# Side-chain swaps in an antibody against a ferredoxin-type domain

The target was a 2Fe-2S ferredoxin-type domain-containing protein from Spirochaetaceae.

Target sequence: MLIEFVLNDEPTSVEVPAYKRLADVLREGFNLTGLRSACGKGYCGLCTVVLNEELVYSCMIPVFQIRGKSVQTIEGYAETEGFNDVFEGFKEAGVHLCDYCAPTRTLTTGILLDRYVRPDARQIEEILSSVKCNCTPYETLKKGILLTSQIRQKRLKS

Starting antibody Fv, numbered sequentially along each chain: VH: EVHLLESGGNLVQPGGSLRLSCAASGFVSPYSAMSWVRQAPGKGLEWVSGVNGILGSTDYADAVKGRFTITRDNSKNTLYLQMNSLRAEDTAIYYCAKFKYRGRGLNLDSWGQGTLVTVSS VL: DIQMTQSPSSLSASVGDRVTITCQASQDINLFLAWYQQKPGKAPELRIYDASSLLTGVPSRFSGSGSGTDFTFTISSLQPEDIATYYCQQNKNIPLTFGPGTKVDIK

Co-folded model of the target and the binder:
Amino acid sequence: MLIEFVLNDEPTSVEVPAYKRLADVLREGFNLTGLRSACGKGYCGLCTVVLNEELVYSCMIPVFQIRGKSVQTIEGYAETEGFNDVFEGFKEAGVHLCDYCAPTRTLTTGILLDRYVRPDARQIEEILSSVKCNCTPYETLKKGILLTSQIRQKRLKS
Amino acid sequence: EVHLLESGGNLVQPGGSLRLSCAASGFVSPYSAMSWVRQAPGKGLEWVSGVNGILGSTDYADAVKGRFTITRDNSKNTLYLQMNSLRAEDTAIYYCAKFKYRGRGLNLDSWGQGTLVTVSS
Amino acid sequence: DIQMTQSPSSLSASVGDRVTITCQASQDINLFLAWYQQKPGKAPELRIYDASSLLTGVPSRFSGSGSGTDFTFTISSLQPEDIATYYCQQNKNIPLTFGPGTKVDIK
């Protein structure tokens, strides 16, 4: 099946079986391995990508569902000023991420703040709980998100 | 817009060591992939070594494995290549390049102007 | 490792001519192919990625096609500023590998 979609802001296509998991298509068909495929059942959240502005578990998305839609991965996001805000905010907060969760935690924080530059406590908790990783205490991650929010607010005002 | 500037190229004797630096100006994500690519006089391009922040990996061409070490200092926005046990066949212009994911995989999107390494008695 | 070959090794053509360069991979690389232009005395520059996608700002006279193992780079109307060596490069597997290059000159 030929699937046409937008990947990291560029029109593209792929020919694959319709029910192949989006995570596998992105990793194997496009060499986009910043998304991880640990649990394969929508538990750990390490396969998270952006589908039409919504965070989704790509391991739970059959590829036929992305036809005509936009997909963004950490590889695309890492080139943006929004990513730099997250990197600096996490650095200032002392957030230490393992190699496995770092792309996902960075992406989910960036997308949260793209939607809500001043997120409330419930919005922060929802994003933090979407990824199951014990490498960093939740309080340190919350501090990182709040510092990133401040950095982004200052950048957007200039 | 990212600008890359290599330095440290020199004349060295076989068996010697040399450290190349690549200073980046502009924003370079710590997750960006970067590489060294070399070109011997009158010859084509040869990928030497790369670092990928998203994968947390470093990789080397077989010809340099064990002799060269790539490192990145994100606080200085600088990529390094430590070259040990140099041989005459390592004589080349060494380019620093930054990757960008475009379509399928990594593409060498930004290149420095190169630094010349000559290995000769 | 994936070996890349190119043909011809060099060519000369007149301004306005159509120029075609071929590239072959030793194994299936799908669309994981890029084309680089290196002008004399300069660093290489990316022109085409994904086998056929032009980088923003690249003149429309440049095009690429192919998939799998056989790829083609075309300049539809050669201009004086197109004098360069052109390299194909696979980005499917490490180590990344380049073709040997095709030198394009004007008669």
């Amino acid at each position: 099946m030929l699937i046409e979609f937008v990947l990291n802001d560029e029109p593209t296509s792929v020919e694959v079986p319709a029910y192949k998991r989006l995570a596998d298509v992105l990793r194997e068909g496009f060499n986009l391995t910043g998304l991880r495929s640990a649990c394969g059942k929508g538990y750990c959240g390490l396969c998270t990508v952006v589908l039409n502005e919504e965070l989704v578990y790509s391991c739970m998305i059959p590829v036929f569902q992305i036809r005509g839609k936009s997909v963004q991965t950490i590889e695309g996001y890492a080139e943006t000023e929004g990513f730099n805000d997250v990197f600096e905010g996490f650095k200032e907060a002392g957030v230490h991420l393992c190699d496995y969760c770092a792309p996902t935690r960075t992406l989910t924080t960036g997308i949260l703040l793209d939607r809500y530059v001043r997120p409330d406590a419930r919005q922060i908790e929802e994003i933090l709980s979407s990824v199951k990783c014990n490498c960093t205490p939740y309080e340190t991650l919350k501090k990182g998100i709040l510092l990133t929010s401040q950095i982004r607010q200052k950048r957007l005002k200039s | 817009e990212v600008h890359l500037l290599e330095s440290g190229g020199n004349l060295v004797q076989p068996g010697g060591s040399l450290r190349l630096s690549c200073a980046a100006s502009g924003f370079v994500s710590p997750y960006s992939a970067m590489s060294w690519v070399r070109q011997a006089p009158g010859k084509g391009l040869e990928w030497v070594s790369g670092v990928n922040g998203i994968l947390g990996s470093t990789d080397y061409a077989d010809a340099v494995k064990g002799r060269f070490t790539i490192t990145r200092d994100n606080s200085k926005n600088t990529l390094y290549l430590q070259m040990n046990s140099l041989r005459a066949e390592d004589t080349a212009i060494y380019y620093c390049a930054k990757f960008k994911y475009r379509g399928r995989g990594l593409n060498l999107d930004s290149w420095g102007q190169g630094t010349l390494v000559t290995v000769s008695s | 490792d994936i070996q890349m070959t190119q043909s011809p090794s060099s060519l000369s053509a007149s301004v306005g001519d159509r120029v075609t360069i071929t590239c072959q991979a030793s194994q299936d690389i799908n669309l994981f192919l890029a084309w680089y232009q290196q002008k004399p005395g300069k660093a290489p520059e990316l022109r085409i990625y994904d086998a056929s996608s032009l980088l923003t700002g690249v003149p429309s006279r440049f095009s690429g096609s192919g998939s799998g193992t056989d790829f083609t780079f075309t300049i539809s109307s050669l201009q004086p500023e197109d004098i360069a060596t052109y390299y194909c490069q696979q980005n499917k597997n490490i180590p990344l590998t380049f073709g040997p290059g095709t030198k394009v000159d004007i008669k």

All structures and binding outcomes here were predicted by computer, and none was measured.

Step 1. The swaps were heavy-chain L55N and R104I. L55, in CDR-H2, had rested on target T33, while R104, in CDR-H3, had lain against target F30 and hydrogen-bonded to the S13 backbone. The variant scored far below the baseline, the starting design. N55 only grazed the target, and I104 kept F30 but could not make the hydrogen bond. Either loss may have outweighed a new contact between heavy-chain K100 and target E79.

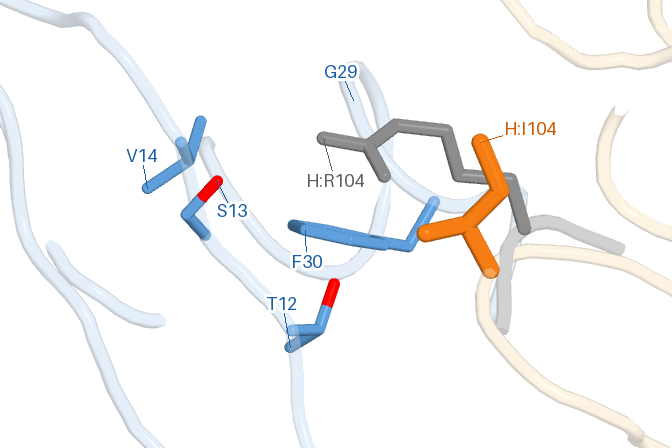
Heavy-chain R104I near target S13 and F30, with the old side chain gray, the new one orange and target residues blue. Each close-up shows one of several predicted models, with close polar atoms joined by dashes; a bond that most other predictions lack is treated as absent in the text.

Step 2. Heavy-chain Y31V and Y101T replaced two tyrosines. Y31, in CDR-H1, had contacted target I74, F83 and A102, with hydrogen bonds to T106 and the A102 backbone. Y101, in CDR-H3, had touched target L32 and E75. Predicted affinity decreased sharply. V31 reached only target F83 and F87, T101 met target N8 instead of its old partners, and CDR-H2 also lost contacts. The short side chains probably could not fill the space of the rings.

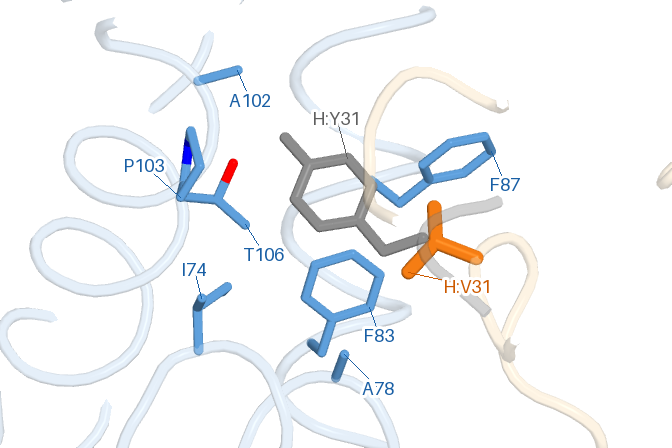
Heavy-chain Y31V among target I74, F83, F87, A102 and T106.

Step 3. Light-chain F32Y added a hydroxyl to a CDR-L1 ring that had sat against target G29, F30 and N31. By the score, it was greatly inferior. The complex could not be placed with confidence, so the cause is uncertain, but this snug site may accommodate an extra polar group poorly.

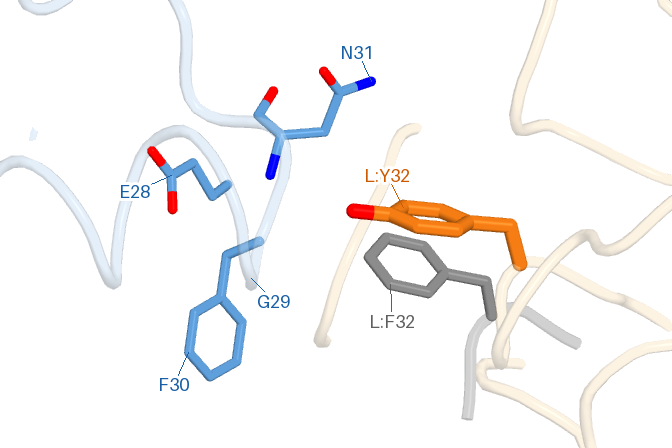
Light-chain F32Y beside target G29, F30 and N31.

Step 4. Light-chain S53N was paired with K92H. S53, in CDR-L2, had no stable contact, while the backbone of K92, in CDR-L3, had hydrogen-bonded to target N31. The pair scored far below the baseline. N53 remained out of contact, and H92 merely brushed target N31. Histidine has the same backbone groups as lysine, so it may have shifted the loop.

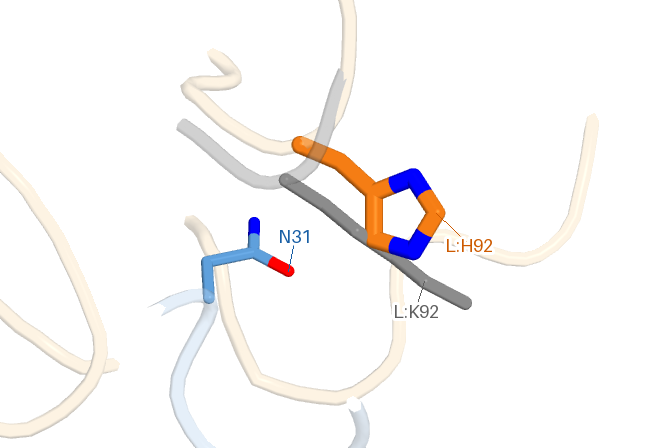
Light-chain K92H next to target N31.

Step 5. Heavy-chain I54W came with G103P. I54, in CDR-H2, had nestled among target G34, I74, E75 and P103, its backbone hydrogen-bonded to R36. The backbone of heavy-chain G103, in CDR-H3, had bonded to target E10. Predicted affinity decreased steeply. W54 retained only target E75 and P103, and heavy-chain Y31 lost target I74 and T106. The new proline touched target E10, T12 and F30 without the hydrogen bond. Tryptophan's bulk or proline's rigid backbone, which lacks an amide hydrogen, could have been responsible.

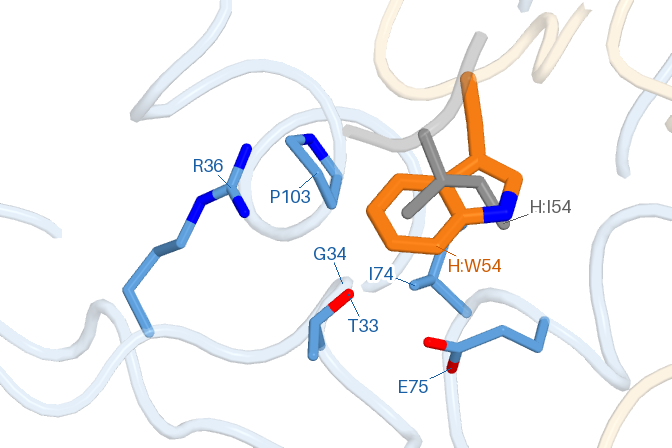
Heavy-chain I54W among target G34, R36, I74, E75 and P103.

Step 6. Heavy-chain G105T changed a CDR-H3 glycine that had formed a backbone-to-backbone hydrogen bond with target F30. This swap scored far below the baseline, and no reliable binding arrangement emerged. Such a close approach probably leaves little room for a side chain, or requires backbone angles that suit glycine.

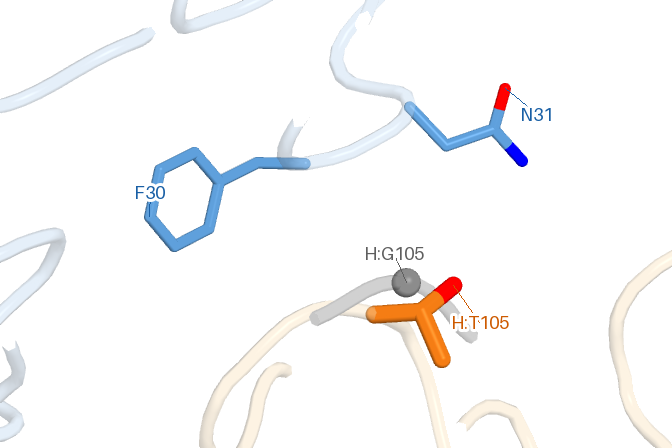
Heavy-chain G105T near target F30 and N31.

Step 7. Heavy-chain I54L was combined with light-chain Y49F. I54 had filled the site formed by target G34, I74, E75 and P103, and Y49, a framework residue, had both touched and hydrogen-bonded to target E10. Predicted affinity increased, and this variant became the baseline. L54 kept all four neighbors, though not the backbone bond to target R36, and F49 still lay against target E10. The tyrosine's hydrogen bond thus seemed dispensable, but the contacts did not explain the gain or show which swap supplied it.

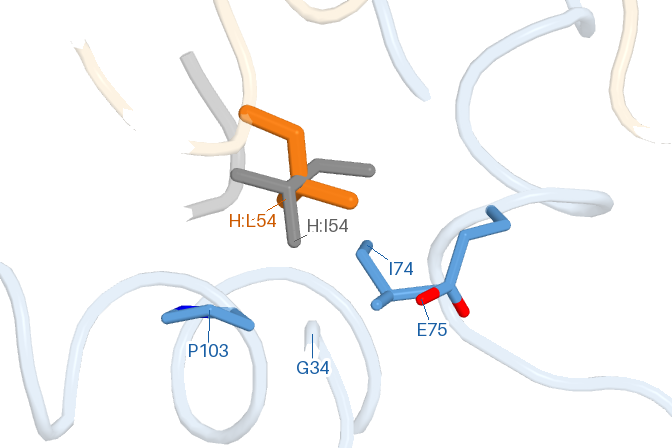
Heavy-chain I54L with target G34, I74, E75 and P103.

Step 8. Heavy-chain G53R and L55V both fell in CDR-H2. G53 had no lasting contact, and L55 by now only skimmed target T33. The variant was superior by the score, and both swaps were carried forward. V55 settled against target T33, R53 found no consistent partner, and heavy-chain S32 gained a hydrogen bond to target E79. Compact, nonpolar valine may fit the T33 loop well, although arginine could have helped indirectly.

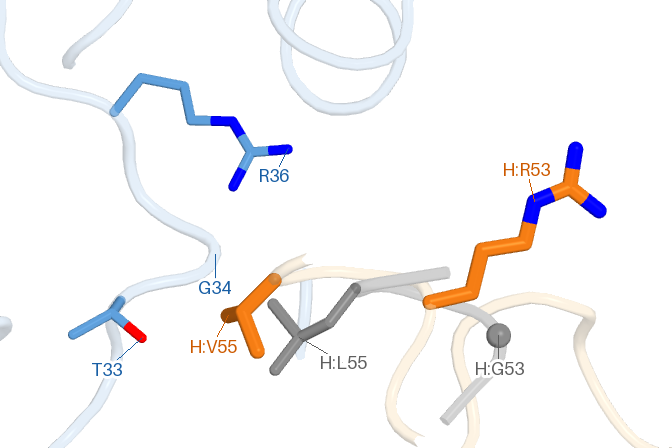
Heavy-chain L55V and G53R near target T33, G34 and R36.

Step 9. The swaps were heavy-chain S32H and G105N. S32, in CDR-H1, had hydrogen-bonded to target E79, and G105 to the target F30 backbone. Predicted affinity decreased greatly, and the binding position became uncertain. Both swaps enlarged small residues at close contacts. The result agreed with step 6 in suggesting a need for glycine at 105, though histidine may also have hurt.

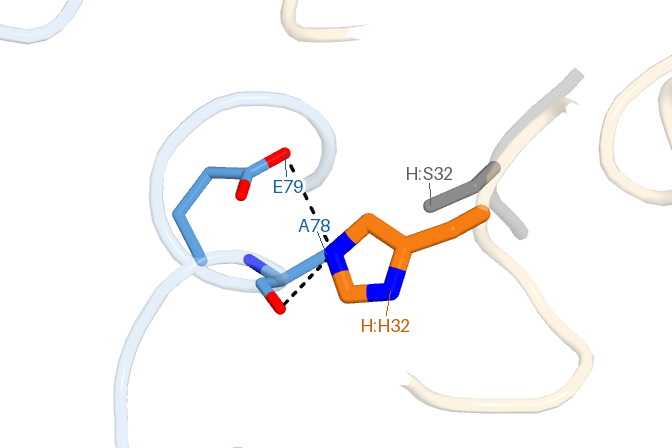
Heavy-chain S32H beside target A78 and E79.

Step 10. Heavy-chain G103D accompanied R104A. G103 had lightly touched target L7, E10 and F30, while R104 had lain on target F30 and hydrogen-bonded to T12 and the S13 backbone. The design was far inferior by the score and had no dependable pose. Aspartate may have been repelled by target E10, and alanine could not replace arginine's reach or hydrogen bonds.

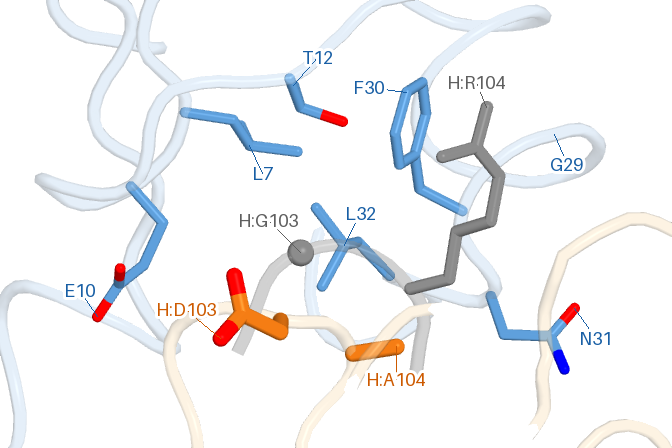
Heavy-chain R104A and G103D laid onto the earlier design's pose, near target L7, E10, T12 and F30.

Step 11. Heavy-chain R102P was joined by light-chain S53A. R102, in CDR-H3, had formed a salt bridge with target E10, while S53 had no regular partner. This combination scored far below the baseline. P102 still touched target E10, A53 stayed unengaged, and heavy-chain Y31 lost target I74 and A78. The missing charge pair was a likely cause, perhaps compounded by proline reshaping the loop.

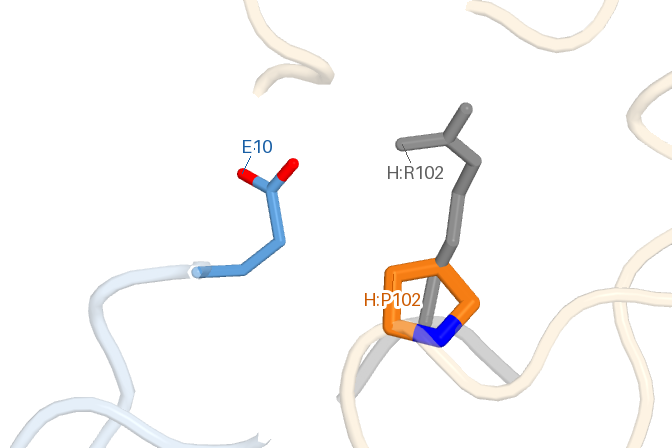
Heavy-chain R102P next to target E10.

Step 12. Heavy-chain L54R was paired with G103P. L54 had contacted target G34, I74, E75 and P103, with the backbone bond to R36 present again, and heavy-chain G103 had made only light contacts. Predicted affinity decreased heavily, and no trustworthy pose was found. A charged arginine may suit this partly nonpolar site poorly. However, G103P was also present in step 5 and could account for both results.

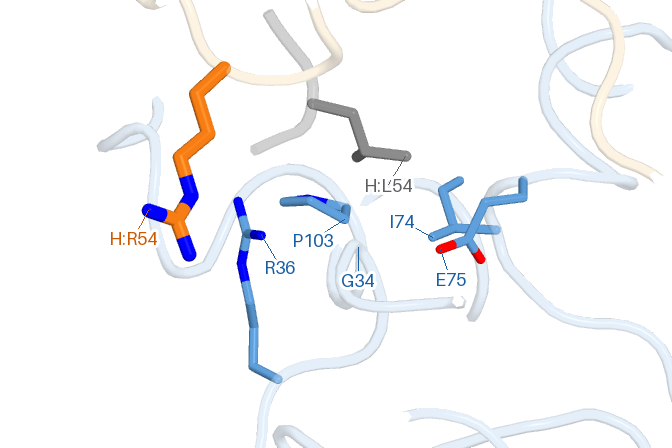
Heavy-chain L54R laid onto the earlier design's pose, among target G34, R36, I74, E75 and P103.

Step 13. Light-chain F32Y was tried with K92L. F32 had rested on target F30 and N31, and the K92 backbone had bonded to target N31. By the score, the pair was much inferior. Y32 hydrogen-bonded to the target G29 backbone but lost the ring's packing, L92 scarcely reached target N31, and heavy-chain G105 lost its bond to target F30. One new polar contact apparently could not repay the disturbance around it.

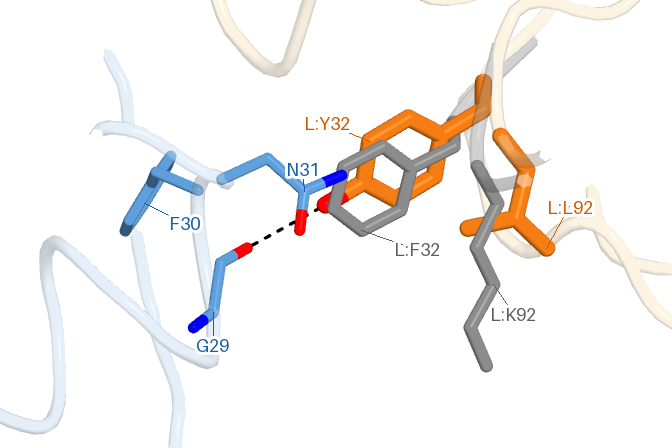
Light-chain F32Y and K92L beside target G29, F30 and N31.

Step 14. Heavy-chain P30M came with light-chain F32T. P30, in CDR-H1, had leaned on target F83 and F87, and F32 on target F30 and N31. The variant scored far below the baseline. M30 kept only target F87, T32 made no stable contact, and heavy-chain F27 and Y31 lost partners. Threonine was probably too small to replace the ring, and removing proline may have loosened CDR-H1.

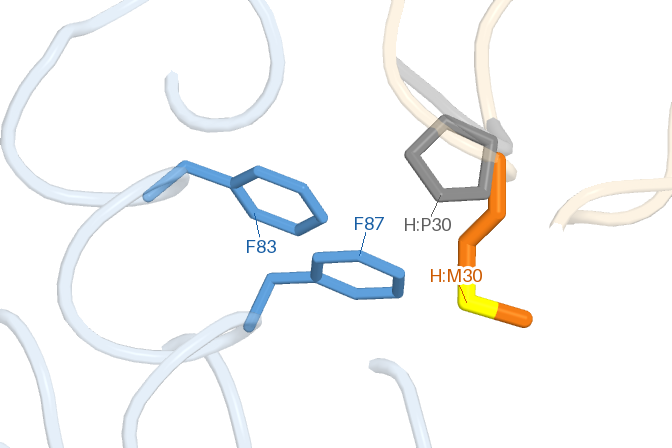
Heavy-chain P30M near target F83 and F87.

Step 15. The swaps were heavy-chain K98N and light-chain D50H. K98, in CDR-H3, had made a salt bridge with target E79, and D50, in CDR-L2, had grazed target T12. Predicted affinity decreased substantially, leaving the pose unresolved. Short, neutral asparagine cannot form that salt bridge, which offers a plausible reason, though the histidine's share was unknown.

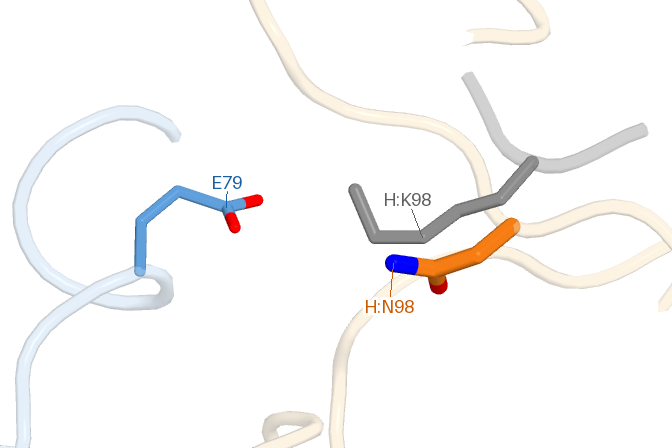
Heavy-chain K98N next to target E79.

Step 16. Heavy-chain Y31R was combined with L54M. Y31 had touched target I74, A78 and F83, and L54 had held its four neighbors and the bond to target R36. The result was far inferior by the score. M54 preserved all of leucine's contacts. R31 kept target F83 and gained a salt bridge with target D99, but lost I74 and A78, while light-chain F49 lost target E10. The pattern suggested that the ring's nonpolar packing was worth more than the new charge pair.

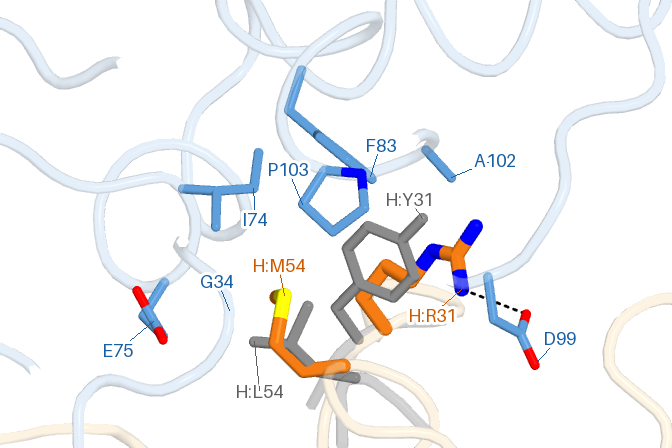
Heavy-chain L54M and Y31R among target I74, E75, F83, D99 and P103.

Step 17. Heavy-chain F99L altered a CDR-H3 residue that had only brushed target E79. It scored above the baseline and was kept. L99 was just as marginal a contact, and heavy-chain P30 lost target F83, so the interface did not explain the gain. The smaller side chain may have helped the loop settle within the antibody.

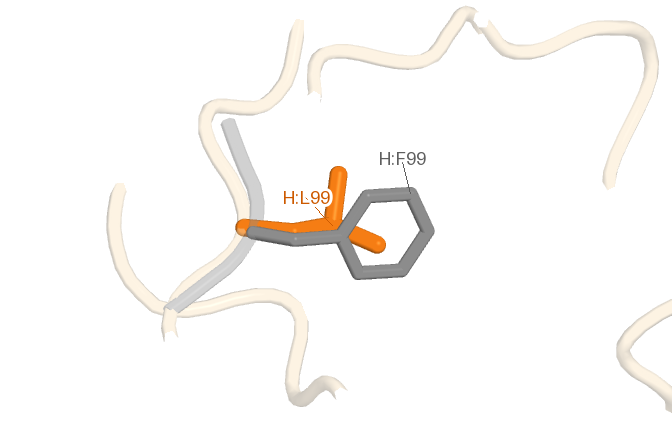
Heavy-chain F99L, with no target residue close enough to be drawn.

The design from step 17 was the best overall, with a confidently modelled interface, and it scored far above the start. It carried heavy-chain G53R, I54L, L55V and F99L, plus light-chain Y49F. In this model, heavy-chain R53 also rested on target F87.

Final sequence: VH: EVHLLESGGNLVQPGGSLRLSCAASGFVSPYSAMSWVRQAPGKGLEWVSGVNRLVGSTDYADAVKGRFTITRDNSKNTLYLQMNSLRAEDTAIYYCAKLKYRGRGLNLDSWGQGTLVTVSS VL: DIQMTQSPSSLSASVGDRVTITCQASQDINLFLAWYQQKPGKAPELRIFDASSLLTGVPSRFSGSGSGTDFTFTISSLQPEDIATYYCQQNKNIPLTFGPGTKVDIK

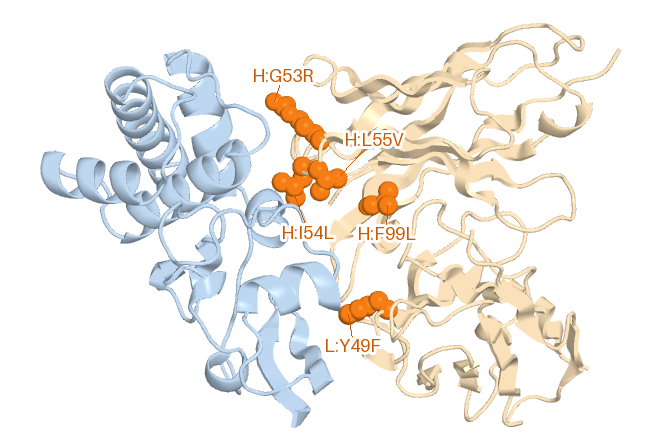
The final complex, with the target pale blue, the binder pale orange and side chains that differ from the start as orange spheres.

Overall, the predictions favor nonpolar packing on the target's helices. Heavy-chain Y31 supplied an aromatic ring against target I74, A78 and F83, with heavy-chain P30 against target F87. A medium aliphatic residue suited heavy-chain 54, between target G34, I74, E75 and P103, and valine suited heavy-chain 55, beside target T33. Heavy-chain Y101 covered target L32 and E75.

They also favor positive partners for two target glutamates: heavy-chain K98 for E79, supported by a hydrogen bond from heavy-chain S32, and heavy-chain R102 for E10, where light-chain F49 added packing. Around target F30 and N31, they favor keeping heavy-chain R104 and G105 and light-chain F32 and K92.

The clearest things to avoid, each tested alone, are threonine at heavy-chain 105 and tyrosine at light-chain 32. Paired swaps argue, less directly, against proline at heavy-chain 102 or 103, an acid near target E10, very bulky or charged residues at heavy-chain 54, and trading established ring packing for a new polar contact.